# Fitting a nanobody to a DUF2795 domain

How does a binder grip a surface where short nonpolar side chains lie among polar and charged ones? It must cover the greasy parts without stranding a charge away from water or a partner. Here the target is a DUF2795 domain-containing protein from the Terrabacteria group, and the binder is a nanobody.

Target: MAGTDASRPDPPTRGPTVAINPIELQKHLSGLDYPASKDAIVKKAEESGADSDTLDALQGIADKEYDAPTAINAAVSDAS

Starting nanobody: QVQLQESGGGLVQAGGSLRLSCAASRSIEGNYMMNWYRQPPGMQRELVATIFSDGDIDYADSVKGRFTISRDRARNTVYLQMNSLKPEDTGVYYCNALVFDRGFFYAEDYWGQGTQVTVSS

Backbone model:
Amino acid sequence: MAGTDASRPDPPTRGPTVAINPIELQKHLSGLDYPASKDAIVKKAEESGADSDTLDALQGIADKEYDAPTAINAAVSDAS
Amino acid sequence: QVQLQESGGGLVQAGGSLRLSCAASRSIEGNYMMNWYRQPPGMQRELVATIFSDGDIDYADSVKGRFTISRDRARNTVYLQMNSLKPEDTGVYYCNALVFDRGFFYAEDYWGQGTQVTVSS
């Protein structure tokens, strides 16, 4: 981490960092009713046209009910 | 840390309007979502509207065409304009911010205290 340069080093990698933007992920899930099952989440993303990287990430989350949008992003991070 | 304060709730007759405000204690930079939730009496909290950091907006089907979310960046405030109110819109309305670290999927989750909206028939 460079302390004096306006350029900054990238933060440590946690979960997907290149192929998936957390805001874009949430936009694909826009209109989803919570609580939501894994299947409902994947179906919503497919219907909204999410790319294969996003669908693969969502298919890797734990098969449970998700109560809020943050839970889905956290689950994607945990699965990676 | 961000603190959120809702205001603008109250008692209104069906067909009326209310404007809710959610003031944040500081500007929020980077990737974030600002959400309005509501909790009807005896029911689970439900998502009502979202405004994303890039300006995109989404609504629950039950409020589309009646509610409008908007943002005033200079005042660090998000609004929910509620028109054509129905008794079904009665509940506690909560403001929620999801603030993402740069380059990470983790979100800091902030909630306001809620403001009561009561729509009488």
């Amino acid at each position: 981490m460079a302390g004096t340069d306006a350029s900054r080093p990238d933060p440590p990698t946690r979960g997907p960092t290149v192929a998936i933007n957390p805001i874009e992920l949430q936009k694909h899930l826009s209109g989803l009713d919570y609580p939501a099952s894994k299947d409902a989440i994947v179906k919503k993303a497919e219907e909204s046209g999410a790319d294969s990287d996003t669908l693969d990430a969502l298919q890797g989350i734990a098969d449970k009910e998700y109560d809020a949008p943050t839970a889905i992003n956290a689950a994607v991070s945990d699965a990676s | 840390q961000v603190q959120l304060q809702e205001s603008g709730g109250g008692l209104v007759q069906a067909g009326g309007s209310l404007r809710l405000s959610c003031a944040a204690s500081r500007s929020i930079e980077g990737n974030y979502m600002m959400n309005w939730y509501r909790q009807p009496p005896g029911m689970q909290r439900e998502l009502v509207a979202t405004i994303f950091s890039d300006g995109d907006i989404d609504y629950a089907d039950s409020v589309k065409g009646r509610f409008t979310i908007s943002r005033d960046r200079a005042r660090n405030t998000v609004y929910l304009q509620m028109n054509s109110l129905k008794p079904e819109d009665t509940g506690v309305y909560y403001c929620n911010a999801l603030v993402f670290d740069r380059g990470f999927f983790y979100a800091e989750d902030y909630w306001g205290q809620g403001t009561q909206v009561t729509v009488s028939s």

Numbering runs sequentially along each chain, without an antibody scheme. All structures and outcomes are computed predictions and may not reflect real binding. Each round modifies the best design so far, the incumbent.

## Round 1: D58R

Binder Asp58 lies in CDR2, the second binding loop. Its contacts are unknown because the starting design cannot be placed reliably. D58R: a better binder, by prediction, and the new incumbent.

Arg58 rests against target Ser30. Removing a negative charge from an acidic loop may suit this acid-rich target.

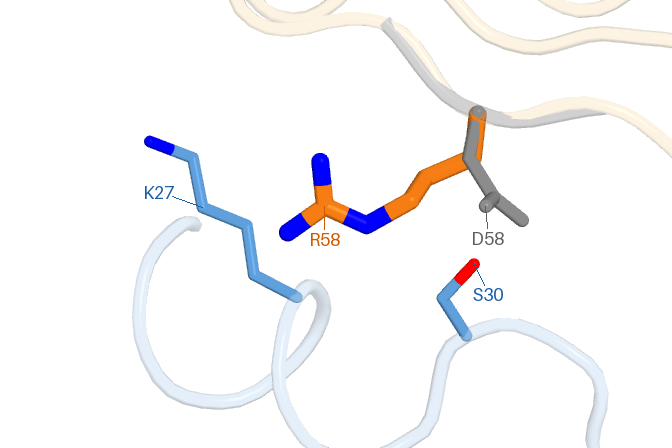
D58R near target Lys27 and Ser30, with the old binder overlaid on the new pose (old side chain gray, new orange, target blue). The close-ups each come from a single predicted structure, whose polar contacts are dashed; the text follows the consensus of the predictions, so the two can differ.

## Round 2: D54K

In CDR2, Asp54 forms a salt bridge with target Lys27 but also lies near the like-charged Glu24. The binder is altered by D54K, and its predicted grip is greatly loosened.

No dependable pose emerges. Lysine could pair with Glu24, but probably loses more by repelling Lys27.

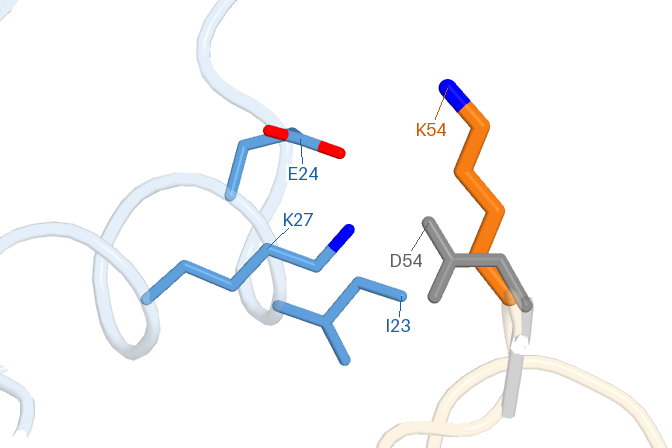
D54K overlaid on the earlier pose, with target Ile23, Glu24 and Lys27.

## Round 3: D54Q

Neutral glutamine now replaces Asp54, the partner of target Lys27. The D54Q variant's computed affinity is far lower than the incumbent's.

Its placement is uncertain. Glutamine repels neither neighbour, which suggests that losing the salt bridge is costly in itself.

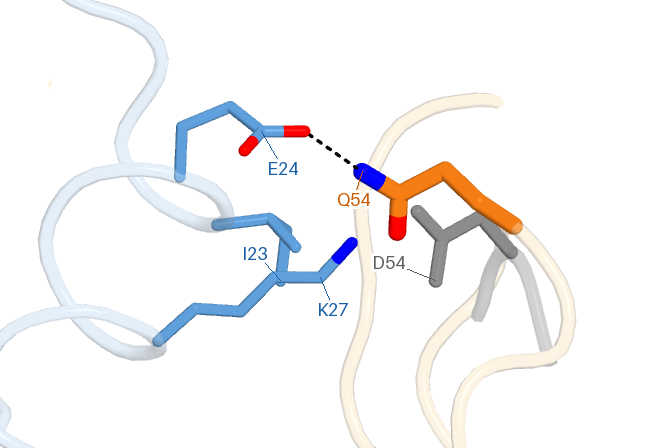
D54Q with target Ile23, Glu24 and Lys27.

## Round 4: D54S

Small, polar serine takes Asp54's place beside target Glu24 and Lys27. With D54S in place, predicted binding falls sharply.

Again the pose is unresolved. Long and short replacements fare alike, so the missing negative charge is the likeliest explanation.

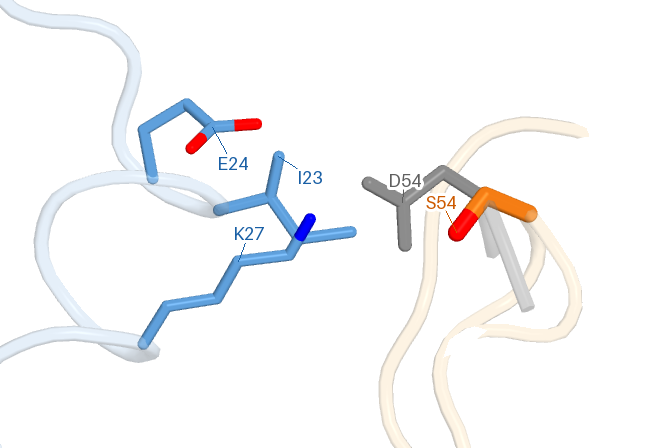
D54S with target Ile23, Glu24 and Lys27.

## Round 5: D56T/G103D/A107P

Binder Asp56 makes another salt bridge to target Lys27. In CDR3, Gly103 has no lasting contact and Ala107 touches target Thr70. With D56T/G103D/A107P, the binder is predicted to rank below the incumbent.

No reliable complex appears. The lost charge pair or a stiffened CDR3 could be responsible, but the effects cannot be separated.

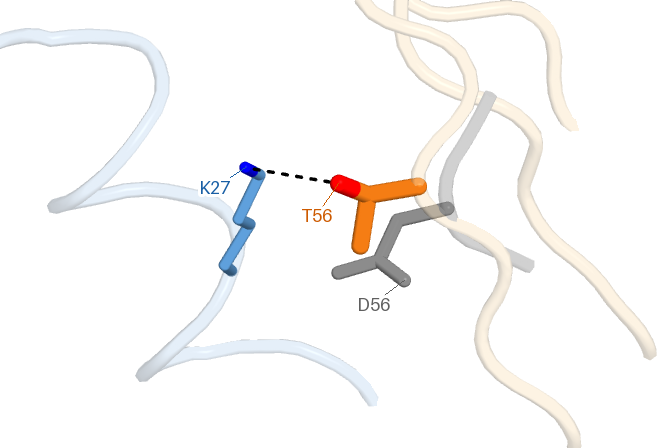
D56T with target Lys27.

## Round 6: S53R/D56E/F104N

Binder Ser53 grazes target Ile23, Asp56 pairs with Lys27, and Phe104 lies against Ile20, Asn21 and Pro22. S53R/D56E/F104N: a much worse binder in the prediction.

The variant finds no convincing position. Glutamate keeps the charge but lengthens its reach, arginine adds bulk, and asparagine removes a ring. Any of these might matter.

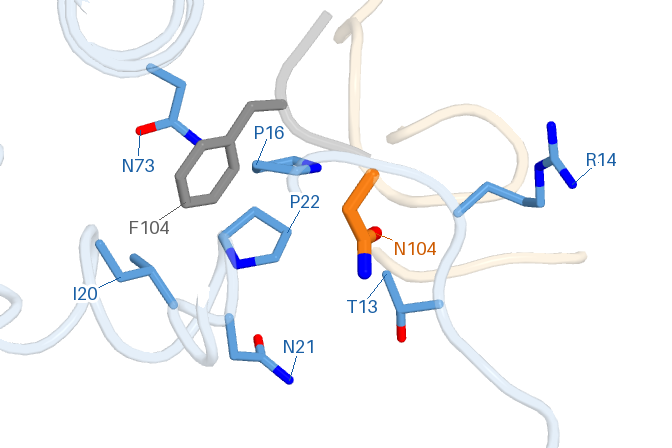
F104N overlaid on the earlier pose, with target residues including Ile20, Asn21 and Pro22.

## Round 7: G103A

Gly103 in CDR3 makes no persistent target contact. The binder is altered by G103A, and its modelled grip stays about the same. The incumbent remains.

Ala103 also stays clear, but the pose shifts. Binder Tyr106 gains target Arg14, while binder Asn31 loses Pro22 and Phe100 loses Asn73. These changes may offset one another.

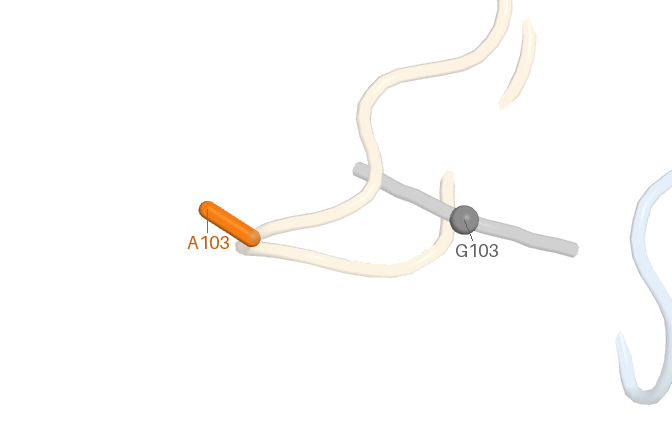
G103A, with the old binder overlaid on the new pose and no target residue close enough to draw.

## Round 8: N31W/F52W/F105Q

Binder Asn31, in CDR1, touches target Pro22 and Ile23. Phe52 meets Ile23, Gln26 and Lys27, while Phe105 meets Ser77. The N31W/F52W/F105Q variant's expected affinity is far below the incumbent's.

It cannot be placed with confidence. Two tryptophans may crowd target Ile23, although the polar replacement at 105 could also contribute.

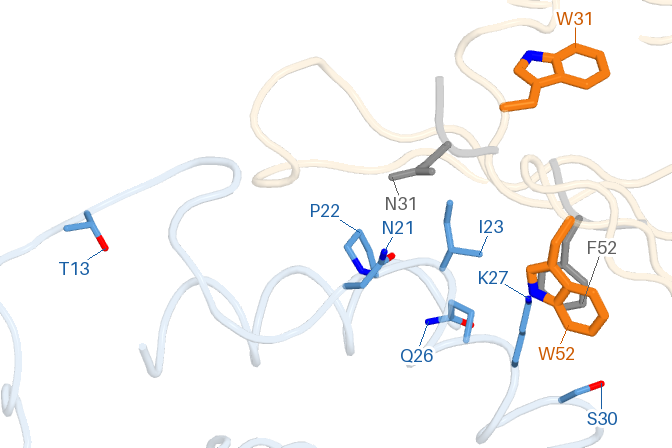
F52W and N31W with target residues including Pro22, Ile23, Gln26 and Lys27.

## Round 9: F52N/D54Y/L98M

Binder Phe52 covers target Ile23, Gln26 and Lys27, Asp54 pairs with Lys27, and Leu98 contacts Pro69 and Thr70. With F52N/D54Y/L98M in place, computed binding drops steeply.

No trustworthy pose results. Given the earlier rounds, losing Asp54 could suffice, so we learn little about the other two substitutions.

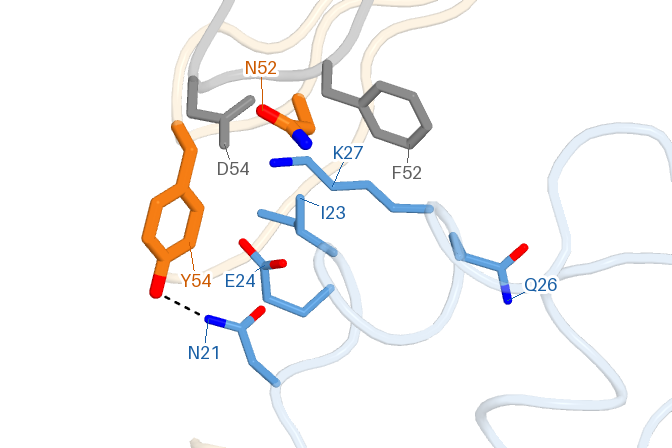
F52N and D54Y with target residues including Ile23, Glu24 and Lys27.

## Round 10: N31K

Binder Asn31 sits against target Pro22 and Ile23. With N31K, the binder is predicted to rank alongside the incumbent, which stays.

Lys31 keeps both contacts and adds target Asn21. It finds no charged partner, which may explain why the extra reach brings no clear benefit.

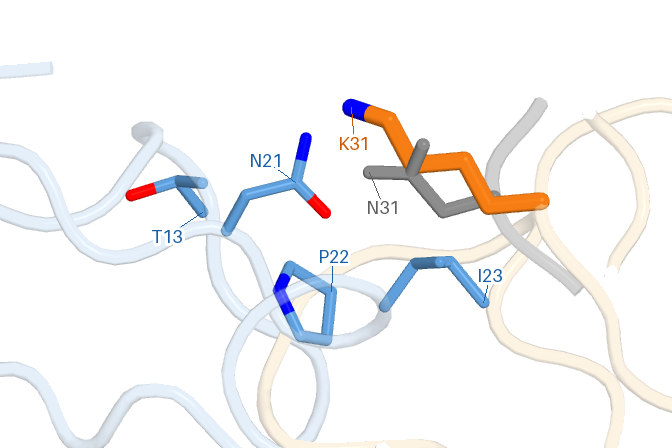
N31K with target Thr13, Asn21, Pro22 and Ile23.

## Round 11: Y32F/F52Y/F105L

Binder Tyr32 brushes target Ile23, Phe52 contacts Ile23, Gln26 and Lys27, and Phe105 touches Ser77. Y32F/F52Y/F105L: a better predicted binder, and all three substitutions carry forward.

Phe32 still only brushes Ile23, and Tyr52 keeps Ile23 and Lys27 but loses Gln26. Leu105 now nestles among target Ile20, Pro22, Asn73, Val76 and Ser77, with a backbone hydrogen bond to Asn73. Branched leucine may fit this partly nonpolar patch better than a flat ring, though its contribution is not isolated.

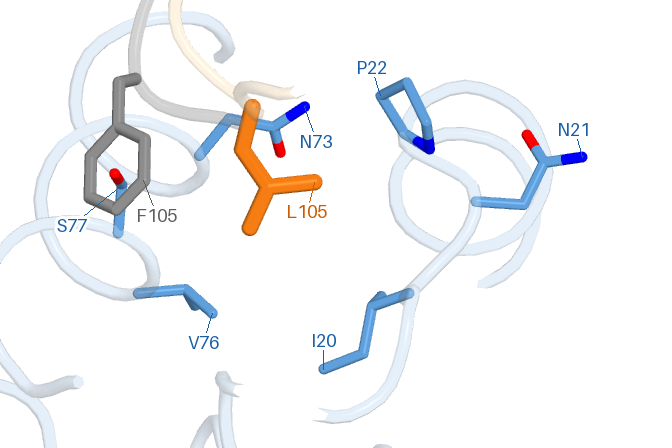
F105L, with the old binder overlaid on the new pose, among target residues including Ile20, Pro22, Asn73 and Val76.

## Round 12: Y52Q/R58S/F100Q

Binder Tyr52 lies against target Ile23 and Lys27, Arg58 skims Lys27 and Ser30, and Phe100 covers Pro22, Ile23, Gln26 and Asn73. The binder is altered by Y52Q/R58S/F100Q, and its predicted grip is much weakened.

The pose becomes uncertain. Removing two rings from around Ile23 plausibly costs hydrophobic contact, but Arg58 is lost too.

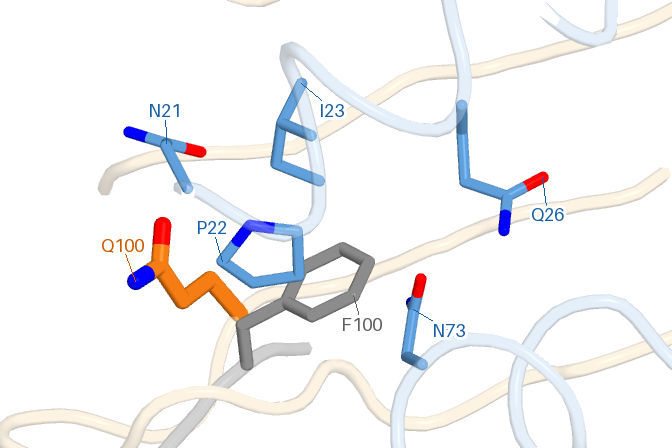
F100Q with target Asn21, Pro22, Ile23, Gln26 and Asn73.

## Round 13: F104S

By now binder Phe104 only grazes target Ser77. The F104S variant's computed affinity is higher than the incumbent's, and it takes over.

Ser104 lightly touches target Pro22, and the pose shifts. Binder Tyr106 gains contacts with Ala74 and Ser77 and a hydrogen bond to Asp78, while binder Ala107 leaves Thr70. The benefit is probably indirect: shedding an underused ring may let CDR3 settle differently.

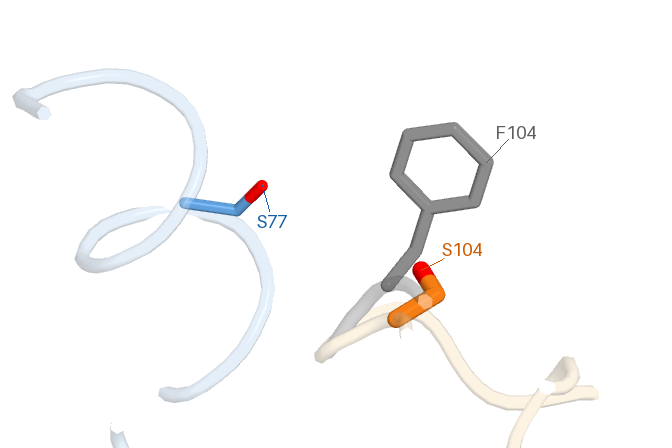
F104S with target Ser77.

## Round 14: E108D

Glu108 in CDR3 has no consistent target partner. With E108D in place, modelled binding stays roughly level, and the incumbent is kept.

Asp108 has no partner either, so shortening this side chain presumably changes little.

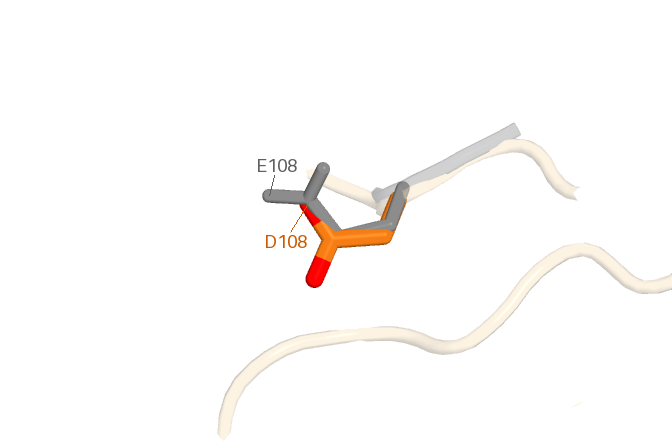
E108D, with no target residue close enough to draw.

## Round 15: Y52F/I57T/R58D

Binder Tyr52 contacts target Ile23 and Lys27, Ile57 has no steady contact, and Arg58 skims Lys27 and Ser30. With Y52F/I57T/R58D, the binder is predicted to rank far below the incumbent.

Phe52 regains target Gln26, and Thr57 stays clear. Asp58 hydrogen-bonds to target Ser30 and the backbone of Gly31, while binder Asn31 loses Pro22. These contacts do not explain the drop. It agrees with round 1's preference for arginine at 58, but three substitutions share the result.

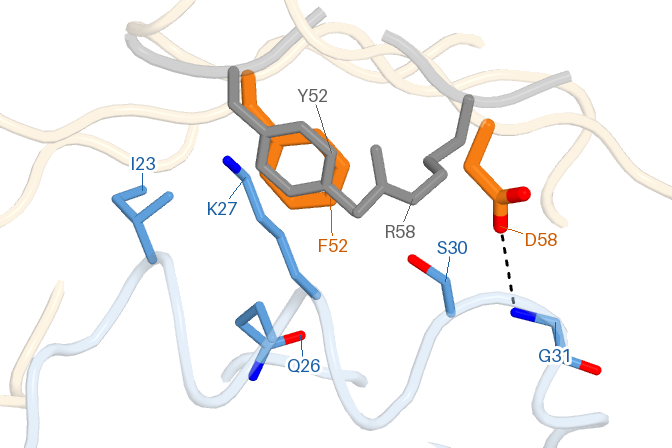
Y52F and R58D with target Ile23, Gln26, Lys27, Ser30 and Gly31.

## Round 16: V99I

Val99 in CDR3 makes no sustained target contact. V99I: essentially no change in predicted binding, so it is not retained.

Ile99 likewise stays off the target. Binder Leu105's backbone hydrogen bond to target Asn73 reappears, without evident benefit.

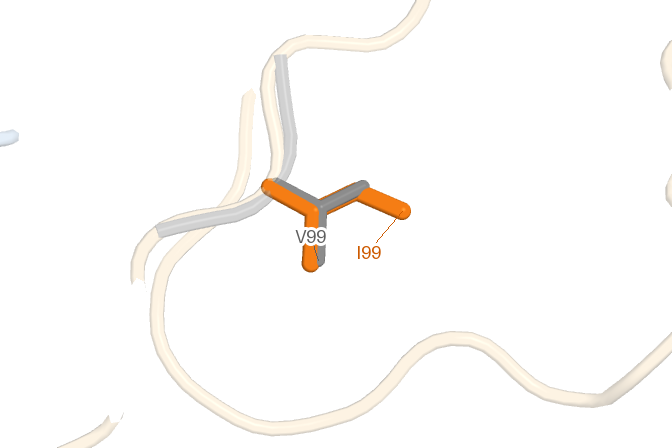
V99I, with no target residue close enough to draw.

## The resulting design

The best design overall comes from round 13 and carries Y32F/F52Y/D58R/F104S/F105L. It is predicted to bind far better than the start, with moderate confidence in its interface.

Final nanobody: QVQLQESGGGLVQAGGSLRLSCAASRSIEGNFMMNWYRQPPGMQRELVATIYSDGDIRYADSVKGRFTISRDRARNTVYLQMNSLKPEDTGVYYCNALVFDRGSLYAEDYWGQGTQVTVSS

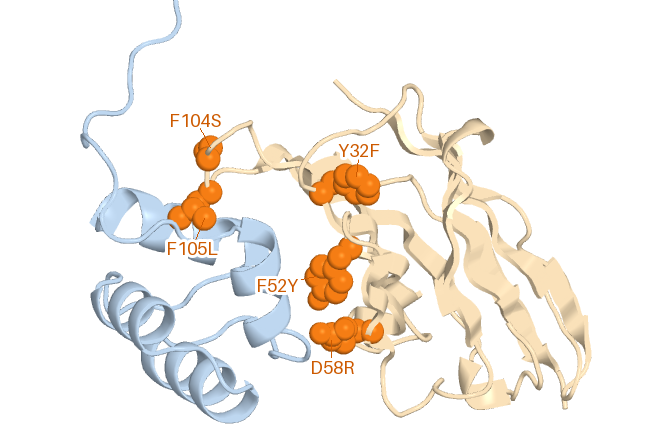
The final complex, with the target pale blue, the binder pale orange and side chains that differ from the start as orange spheres.

## What this target wants

The predictions favor acidic partners for target Lys27. Binder Asp54 has the strongest support, despite nearby Glu24. Asp56 forms a second bridge, although it was changed only in combinations. At 58, arginine is favored over aspartate.

They also favor hydrophobic cover around target Pro22 and Ile23, supplied by the rings of binder Tyr52 and Phe100 and by Leu105, which reaches Ile20 and Val76. A small serine at 104 appears to help Tyr106 reach target Asp78. Binder Asn31, Met33 and Leu98 add contacts at Pro22 and Ile23, Gln26, and Thr70, respectively.

The models argue against removing the charge at 54 and, less conclusively, against tryptophans at 31 and 52 or polar replacements for the rings at 52 and 100. Conservative substitutions at 99, 103 and 108, which lack steady target contacts, offer no predicted gain.